Q: Which surface of the target does this binder cover?

A: It covers a helical face of the eukaryotic 14-3-3-like protein 16r, where hydrophobic side chains lie among polar and charged ones. Every structure and outcome here is a computed view of the interface, not a laboratory measurement.

Q: The target sequence is: MRICKDIANTELAPTHPIRLGLALNFSVFHYEILNSPDRACNLAKQAFDEAIAELDTLGEESYKDSTLIMQLLRDNLTLWTSDMQDDNSEEIKEAAPKPDNE

The starting binder, a nanobody, is: DVQLVESGGGLVQAGGSLRLSCAASGFSISDYIMYWGRQAPGKGREWVSGIAGIGVTTAYASSVKGRFTISRDNAKNTLYLQMNNLKPEDTALYYCVKNKIRLVGGIVIFEESAYWGQGTQVTVSS

Predicted complex (target, then binder):
């Protein structure tokens, strides 16, 4: 798992759907399996921020997939940060997708 | 067998609205990233909008953002596209797509191929 993530990070742009998808999966693994919510949030945030910083690397063919996976990363961050902050007083989670910037 | 059947297209005046439906069978749309795409006469295919998760994660092409809304009803296994403030350049054959990206248990799985429906025609008169 870590070796596959390292290869994707070395050979693929931060906006590539495979790199983003592996980062998402790795962050979910930390959150749900390893019970490491801080690590999971850091991994998701890092992948999202790296993609935002290099949006000019988006290919026309991969644009739609990359945009949606980036939204999934951000939605997980929002959900996980809310869960860590308000475990016992959980508010209604608003599942409101947000459009990406152009 | 995977089947995607689009409906709700038609002729509409500029500024008008239409609601497209895509009835899916042979798979559960809740397990996949689903797209709407379109193809105008003499042009290549263009992505319009996508939806993933339990219908809460959406994205839109810049040309339709603010005017179109993608949604789905997982119980009816049906994808929707609400199109408002239609323009002549929105004239196209609209089809839904079962993306090759499967979303299961919050993780993505990349499959080998996507599946496209046959489409429904939308014609916007100026």
């Amino acid at each position: 798992m870590r070796i596959c993530k390292d290869i994707a990070n070395t050979e693929l742009a931060p906006t590539h759907p495979i790199r983003l998808g592996l980062a998402l999966n790795f962050s979910v693994f930390h959150y749900e399996i390893l019970n490491s919510p801080d690590r999971a949030c850091n991994l998701a945030k890092q992948a999202f921020d790296e993609a935002i910083a290099e949006l000019d690397t988006l290919g026309e063919e991969s644009y739609k997939d990359s945009t949606l996976i980036m939204q999934l990363l951000r939605d997980n961050l929002t959900l996980w940060t809310s869960d860590m902050q308000d475990d016992n007083s959980e508010e209604i989670k608003e599942a409101a997708p947000k459009p990406d910037n152009e | 067998d995977v089947q995607l059947v689009e409906s709700g297209g038609g002729l509409v005046q500029a500024g008008g609205s239409l609601r497209l439906s895509c009835a899916a069978s042979g798979f559960s749309i809740s397990d996949y990233i689903m797209y709407w795409g379109r193809q105008a006469p003499g042009k290549g295919r263009e992505w319009v909008s996508g939806i993933a998760g339990i219908g809460v994660t959406t994205a839109y092409a810049s040309s339709v953002k603010g005017r179109f809304t993608i949604s789905r009803d997982n119980a009816k296994n049906t994808l929707y596209l609400q199109m408002n403030n239609l323009k002549p350049e929105d004239t196209a054959l609209y089809y839904c797509v079962k993306n090759k990206i499967r979303l299961v248990g919050g993780i993505v799985i990349f499959e080998e191929s996507a599946y496209w429906g046959q489409g429904t025609q939308v014609t916007v008169s100026s």

Numbering runs sequentially along each chain, and all mutations are in the binder. Would tyrosine 35 to phenylalanine with threonine 57 to serine give me a better binder?

A: Tyr35, in CDR1, lies against target Lys64 and hydrogen-bonds to Asp65. Thr57, in CDR2, touches target Leu68, Gln71 and Leu72 and hydrogen-bonds to Asp75. The prediction is a far worse binder, with no reliable placement. Losing the tyrosine hydroxyl may matter, but the two effects cannot be separated.

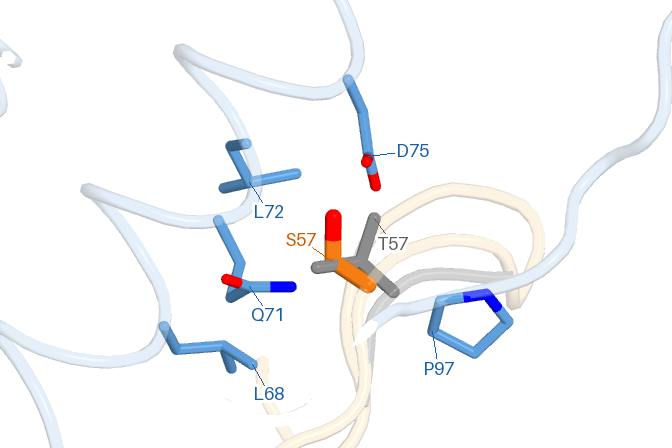
Threonine 57 to serine, overlaid on the earlier pose near target Leu68, Gln71, Leu72 and Asp75, with the old side chain gray, the new orange and target residues blue. Each close-up shows one of several predicted models, with close polar atoms joined by dashes; a bond that most other predictions lack is treated as absent in the text.

Q: My colleague thinks glycine 106 to arginine with isoleucine 107 to serine weakens binding. Is that true?

A: In CDR3, Gly106 grazes target Leu24 and Val28, while Ile107 rests on target Asn25 and Val28. Predicted binding is stronger, so this variant becomes the current lead. Arg106 meets target Val28 and hydrogen-bonds to Asn76, while Ser107 makes little contact. Binder Val108 gains target Leu24, and binder Leu103 loosens from target Leu72. The added reach at 106 may help, though either mutation could be responsible.

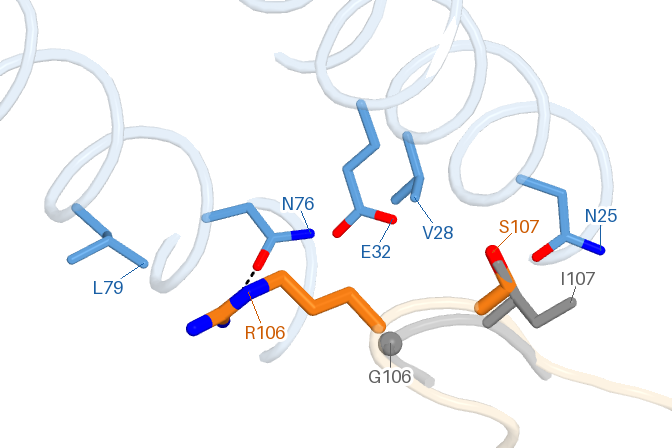
Glycine 106 to arginine and isoleucine 107 to serine, near target Asn25, Val28 and Asn76.

Q: Is threonine 57 to serine with serine 107 to leucine a help, a hindrance or neither?

A: Thr57 touches target Gln71 and Leu72 and bonds to Asp75; Ser107 skims target Asn25 and Val28. The pair is a predicted hindrance. Leu107 makes fuller contact, while Ser57 keeps only the hydrogen bond, so threonine's methyl group may be missed.

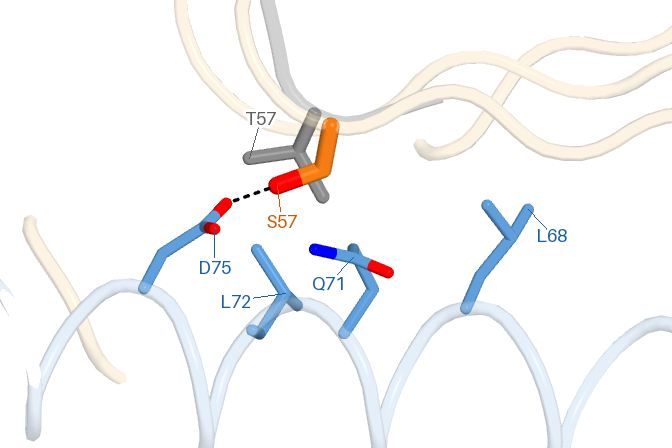
Threonine 57 to serine, near target Gln71, Leu72 and Asp75.

Q: Would valine 56 to glycine improve on the current lead?

A: Val56, in CDR2, has no lasting target contact. The modelled binder is equivalent, and the mutation is not kept. Glycine makes no lasting contact either, which probably explains the tie, although binder Ala59 loses target Thr67.

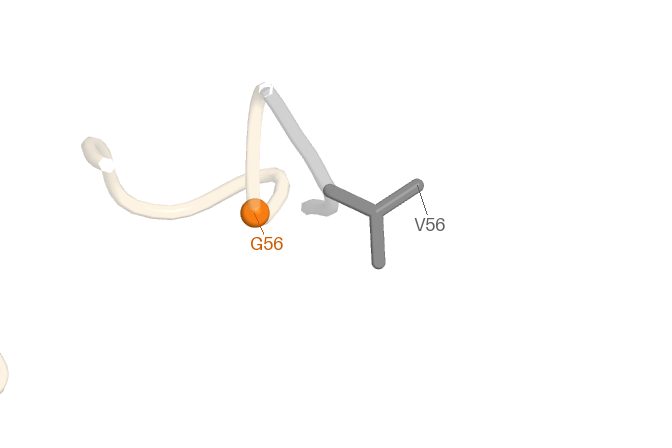
Valine 56 to glycine, with no target residue close enough to draw.

Q: Does tyrosine 35 to arginine weaken binding, as my colleague suspects?

A: In the current lead, Tyr35 leans on target Lys64. Your colleague's view matches the prediction: binding is far poorer. No dependable pose emerges; a positive charge beside that lysine may be unfavorable.

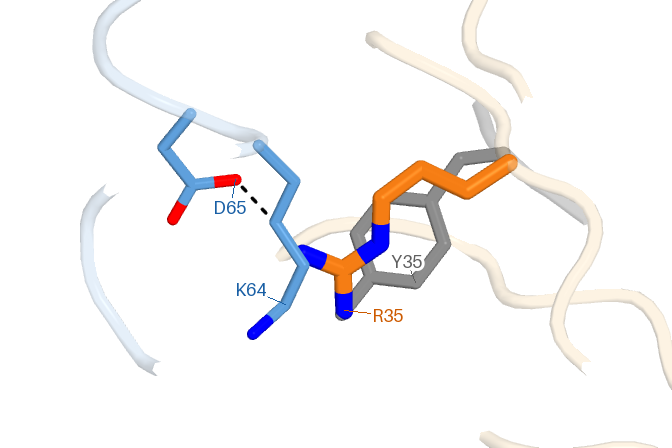
Tyrosine 35 to arginine, near target Lys64 and Asp65.

Q: What is your verdict on serine 107 to glutamine?

A: Ser107 only brushes target Asn25 and Val28. The mutation is predicted to neither help nor hinder. Glutamine contacts both and hydrogen-bonds to the Asn25 backbone, but these additions bring no evident gain, and serine stays.

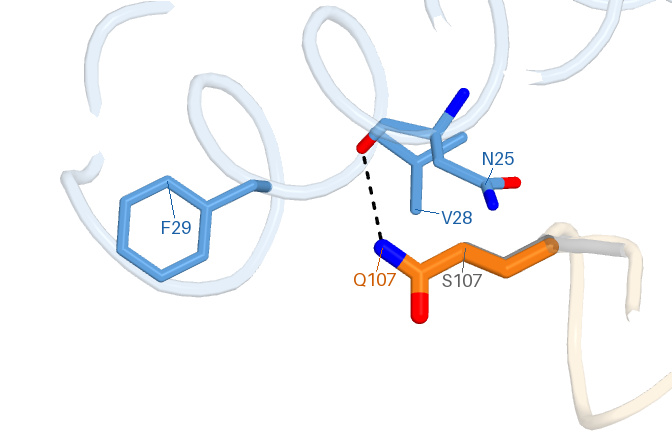
Serine 107 to glutamine, near target Asn25, Val28 and Phe29.

Q: Would ordering arginine 106 to leucine get me a better binder?

A: Arg106 lies on target Val28 and bonds to Asn76. Expect an equivalent binder, so arginine stays. Leucine keeps the Val28 contact, and binder Ala52 gains target Leu72. The lost hydrogen bond appears dispensable.

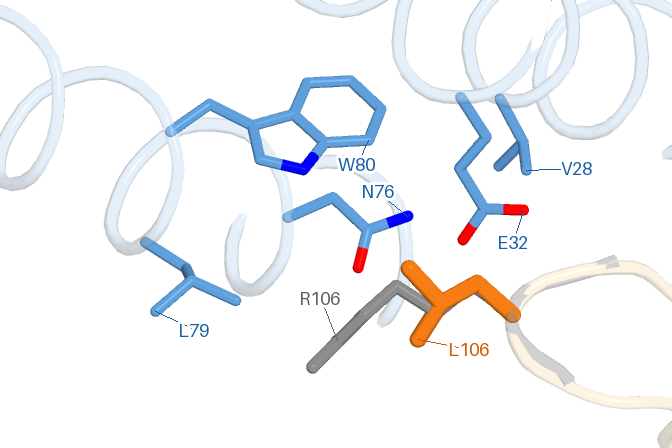
Arginine 106 to leucine, near target Val28, Asn76 and Leu79.

Q: Is it true that tyrosine 35 to histidine with phenylalanine 110 to tyrosine binds more poorly?

A: Tyr35 meets target Lys64, and Phe110, in CDR3, covers target Pro17 and Ile18. Yes, predicted binding is far poorer, with no settled arrangement. A shorter ring at 35 or a hydroxyl on the hydrophobic patch could be responsible.

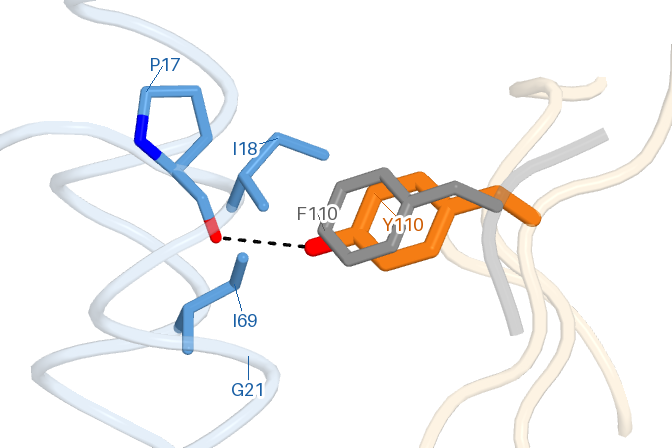
Phenylalanine 110 to tyrosine, near target Pro17, Ile18, Gly21 and Ile69.

Q: Does tyrosine 35 to glutamine with arginine 106 to phenylalanine help or hinder?

A: Tyr35 contacts target Lys64, and Arg106 reaches target Val28 and Asn76. The pair is a large computed hindrance, leaving the binder's position uncertain. Since 106 tolerates leucine, losing the tyrosine is the likelier cause.

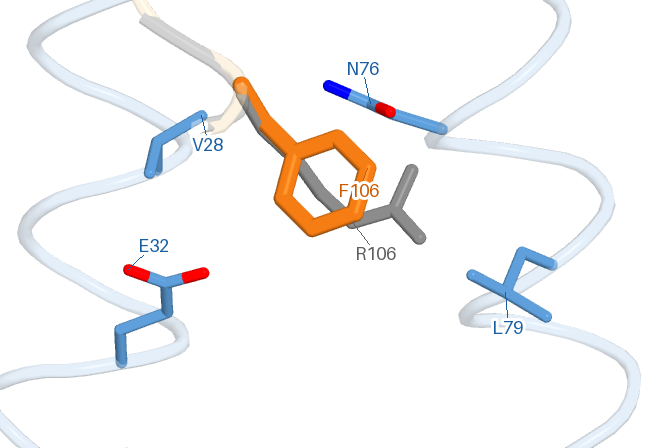
Arginine 106 to phenylalanine, near target Val28, Glu32, Asn76 and Leu79.

Q: Would arginine 106 to histidine with phenylalanine 110 to leucine make a better binder?

A: Arg106 spans target Val28 and Asn76, while Phe110 sits over target Pro17 and Ile18. No, the predicted binder is far worse and cannot be placed reliably. Leucine may cover that patch less well than a ring, but neither mutation is isolated.

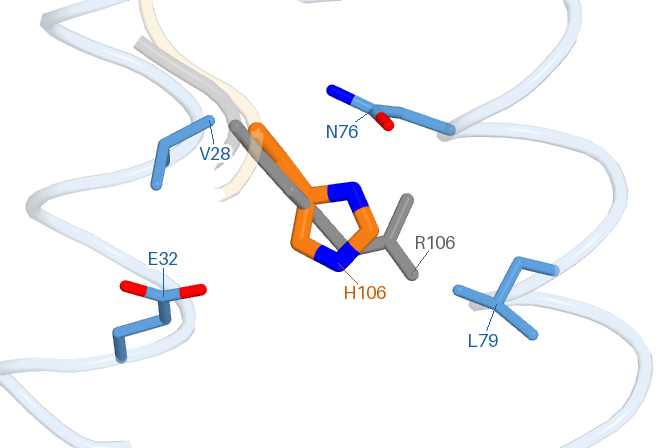
Arginine 106 to histidine, near target Val28, Glu32, Asn76 and Leu79.

Q: My colleague expects poorer binding from threonine 57 to histidine. Do you agree?

A: Thr57 engages target Gln71, Leu72 and Asp75. No, modelled binding is comparable, and threonine stays. Histidine touches target Gln71 and Asp75, and both it and the backbone of binder Thr58 hydrogen-bond to that glutamine. These bonds may offset the lost Leu72 contact and Asp75 bond.

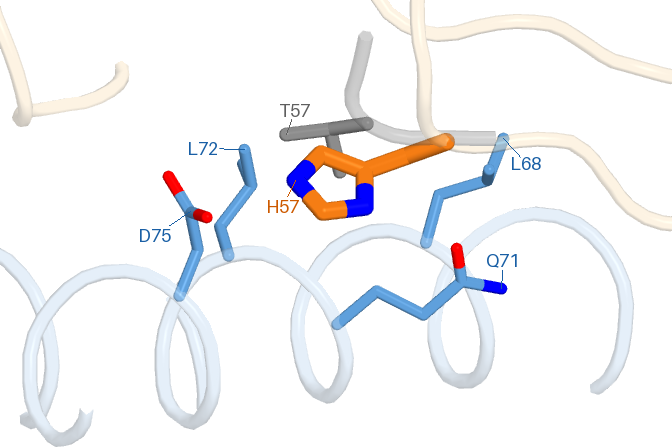
Threonine 57 to histidine, near target Gln71, Leu72 and Asp75.

Q: How do you judge isoleucine 101 to threonine?

A: Ile101, in CDR3, rests against target Asp65. The mutation is a large predicted hindrance. There is no trustworthy pose to inspect, but a smaller, polar side chain may fill this space poorly.

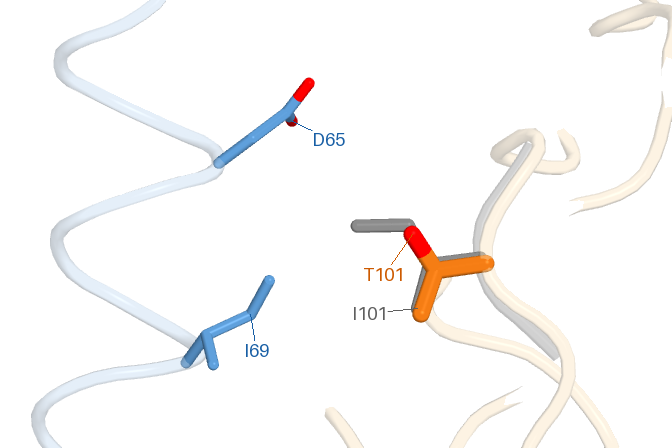
Isoleucine 101 to threonine, near target Asp65 and Ile69.

Q: Would serine 107 to glutamate give me a better binder?

A: Ser107 lightly touches target Asn25 and Val28. No, expect a far worse one. Glutamate settles against both, while binder Thr57 loses target Leu72. Because the similarly sized glutamine is tolerated, negative charge is the likely problem.

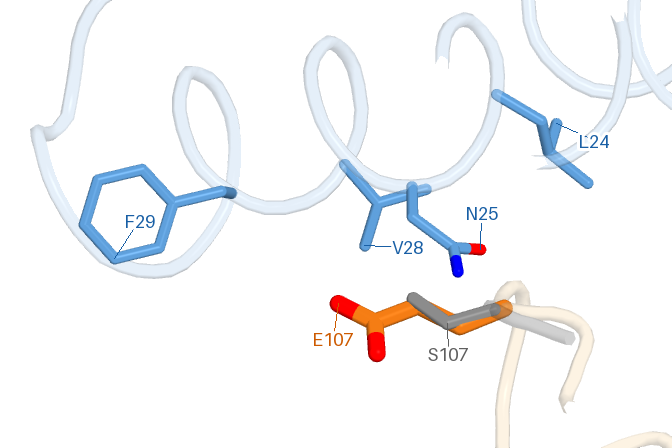
Serine 107 to glutamate, near target Leu24, Asn25, Val28 and Phe29.

Q: Does isoleucine 101 to valine with phenylalanine 110 to tryptophan weaken binding, as my colleague believes?

A: Ile101 meets target Asp65, and Phe110 meets target Pro17 and Ile18. Yes, computed binding is far weaker. Val101 has no steady contact, and Trp110 keeps target Ile18 but trades Pro17 for Gly21. Either change in size could spoil the fit.

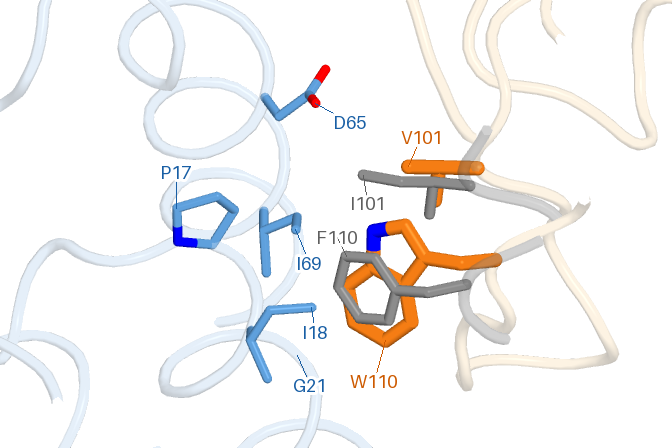
Isoleucine 101 to valine and phenylalanine 110 to tryptophan, near target Pro17, Ile18, Gly21 and Asp65.

Q: And tyrosine 35 to tryptophan with leucine 103 to arginine: help, hindrance or neither?

A: Tyr35 adjoins target Lys64, and Leu103, in CDR3, just reaches target Leu72. The prediction is a large hindrance, with no convincing placement. The bulkier ring may not fit, though the arginine could contribute.

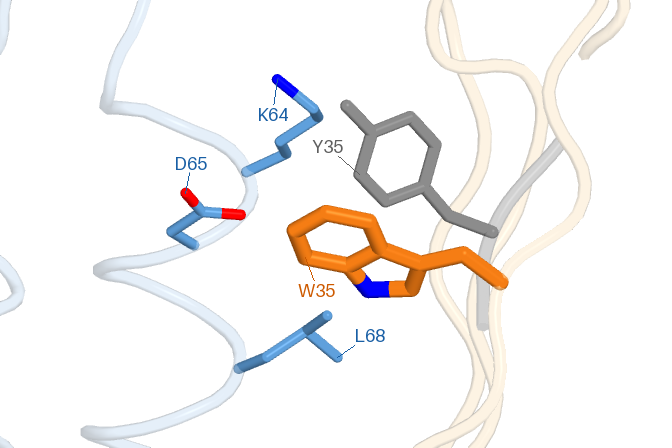
Tyrosine 35 to tryptophan, near target Lys64, Asp65 and Leu68.

Q: Would ordering asparagine 99 to serine improve on what I have?

A: Asn99, in CDR3, hydrogen-bonds to target Asp65. Yes, this variant is predicted to bind better and becomes the current lead. Ser99 has no persistent target contact, and binder Ala59 loses target Thr67, so these changes do not explain the gain. Perhaps the smaller residue lets its neighbors settle around target Asp65.

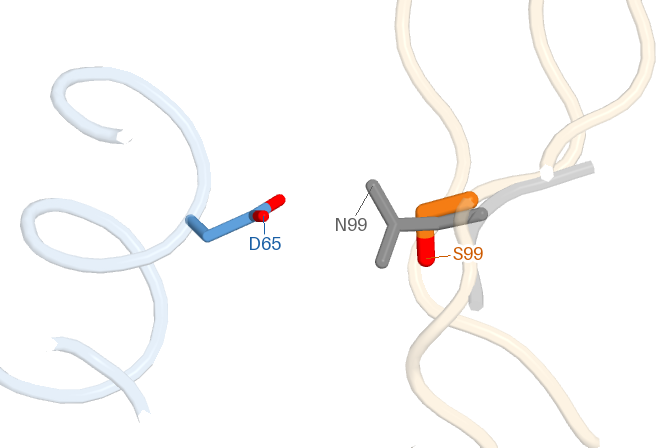
Asparagine 99 to serine, near target Asp65.

Q: My colleague says threonine 57 to isoleucine with arginine 106 to tyrosine binds more poorly. Does it?

A: Thr57 bonds to target Asp75 and Arg106 to target Asn76, alongside their packing. Yes, far more poorly in the prediction. Both bonds vanish, although Ile57 touches target Gln71, Leu72 and Asp75, and Tyr106 spreads across target Val28, Glu32, Asn76 and Leu79. Binder Ala59 gains target Leu68, while binder Tyr35 loses that contact and its bonds to the target backbone. Broader packing apparently cannot compensate.

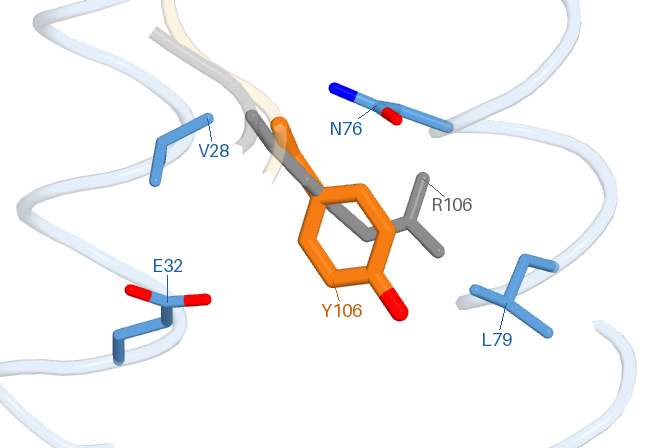
Arginine 106 to tyrosine, near target Val28, Glu32, Asn76 and Leu79.

Q: What is the verdict on isoleucine 101 to phenylalanine?

A: Ile101 now contacts target Asp65 and Ile69. The mutation is a large modelled hindrance. The ring keeps both and reaches target Pro17, which binder Phe110 loses. Binder Arg106 gains packing against target Asn76, but binder Tyr35 loses its bonds to the target backbone. The ring probably crowds its neighbors.

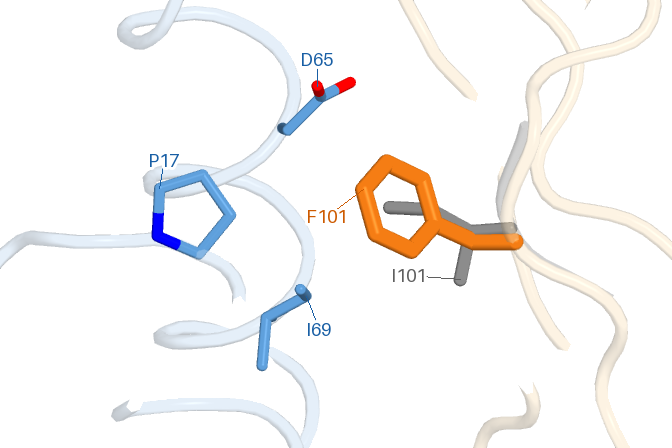
Isoleucine 101 to phenylalanine, near target Pro17, Asp65 and Ile69.

Q: Would tyrosine 35 to methionine give me a better binder?

A: Tyr35 now nestles against target Lys64, Asp65 and Leu68, hydrogen-bonding to the backbone of the first two and the Asp65 side chain. No, the predicted binder is far worse. Methionine retains only target Lys64, while binder Ala59 regains target Thr67. The ring and hydroxyl are probably both missed.

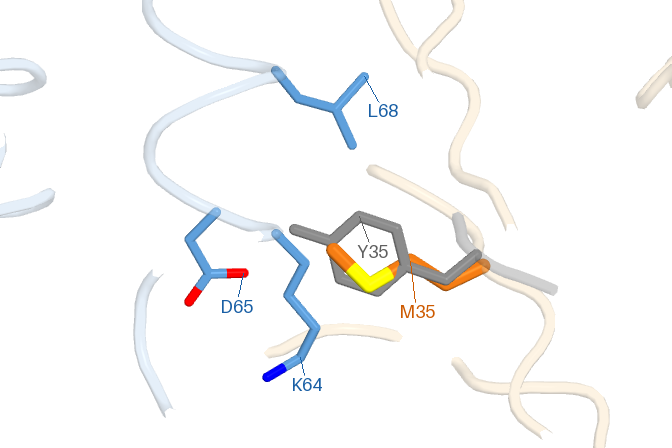
Tyrosine 35 to methionine, near target Lys64, Asp65 and Leu68.

Q: Which design is best overall?

A: It carries glycine 106 to arginine, isoleucine 107 to serine and asparagine 99 to serine. Its predicted binding is far better than the starting design's, with moderate confidence in the interface.

Its sequence is: DVQLVESGGGLVQAGGSLRLSCAASGFSISDYIMYWGRQAPGKGREWVSGIAGIGVTTAYASSVKGRFTISRDNAKNTLYLQMNNLKPEDTALYYCVKSKIRLVGRSVIFEESAYWGQGTQVTVSS

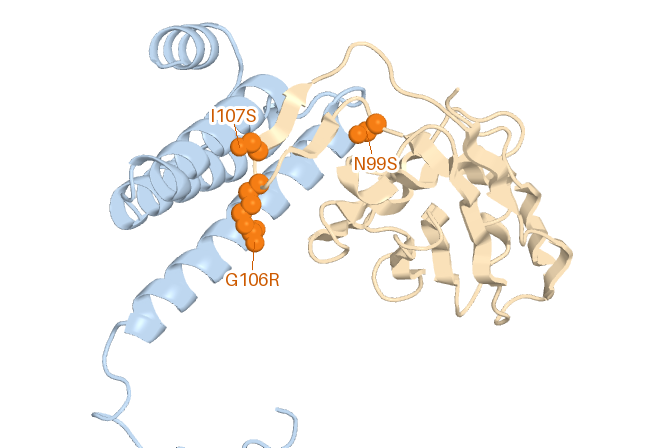
The final complex, with the target pale blue, the binder pale orange and side chains that differ from the start as orange spheres.

Q: What does this target want from a binder?

A: The predictions favor tyrosine at binder position 35, bonding around target Lys64 and Asp65, a medium-sized hydrophobic isoleucine at 101, and phenylalanine at 110 over target Pro17 and Ile18. Every variant replacing one fares far worse, though 110 never changes alone. Binder Ile33, Trp47 and Val108 add hydrophobic contacts but are never varied.

At 57, the predictions favor a side chain that both packs and hydrogen-bonds, such as threonine or histidine. They also favor arginine or leucine at 106 against target Val28, neutral polar serine or glutamine at 107, and a small serine at 99. They disfavor negative charge at 107, extra bulk or polarity at 101, and new contacts that cost binder Tyr35 its hydrogen bonds.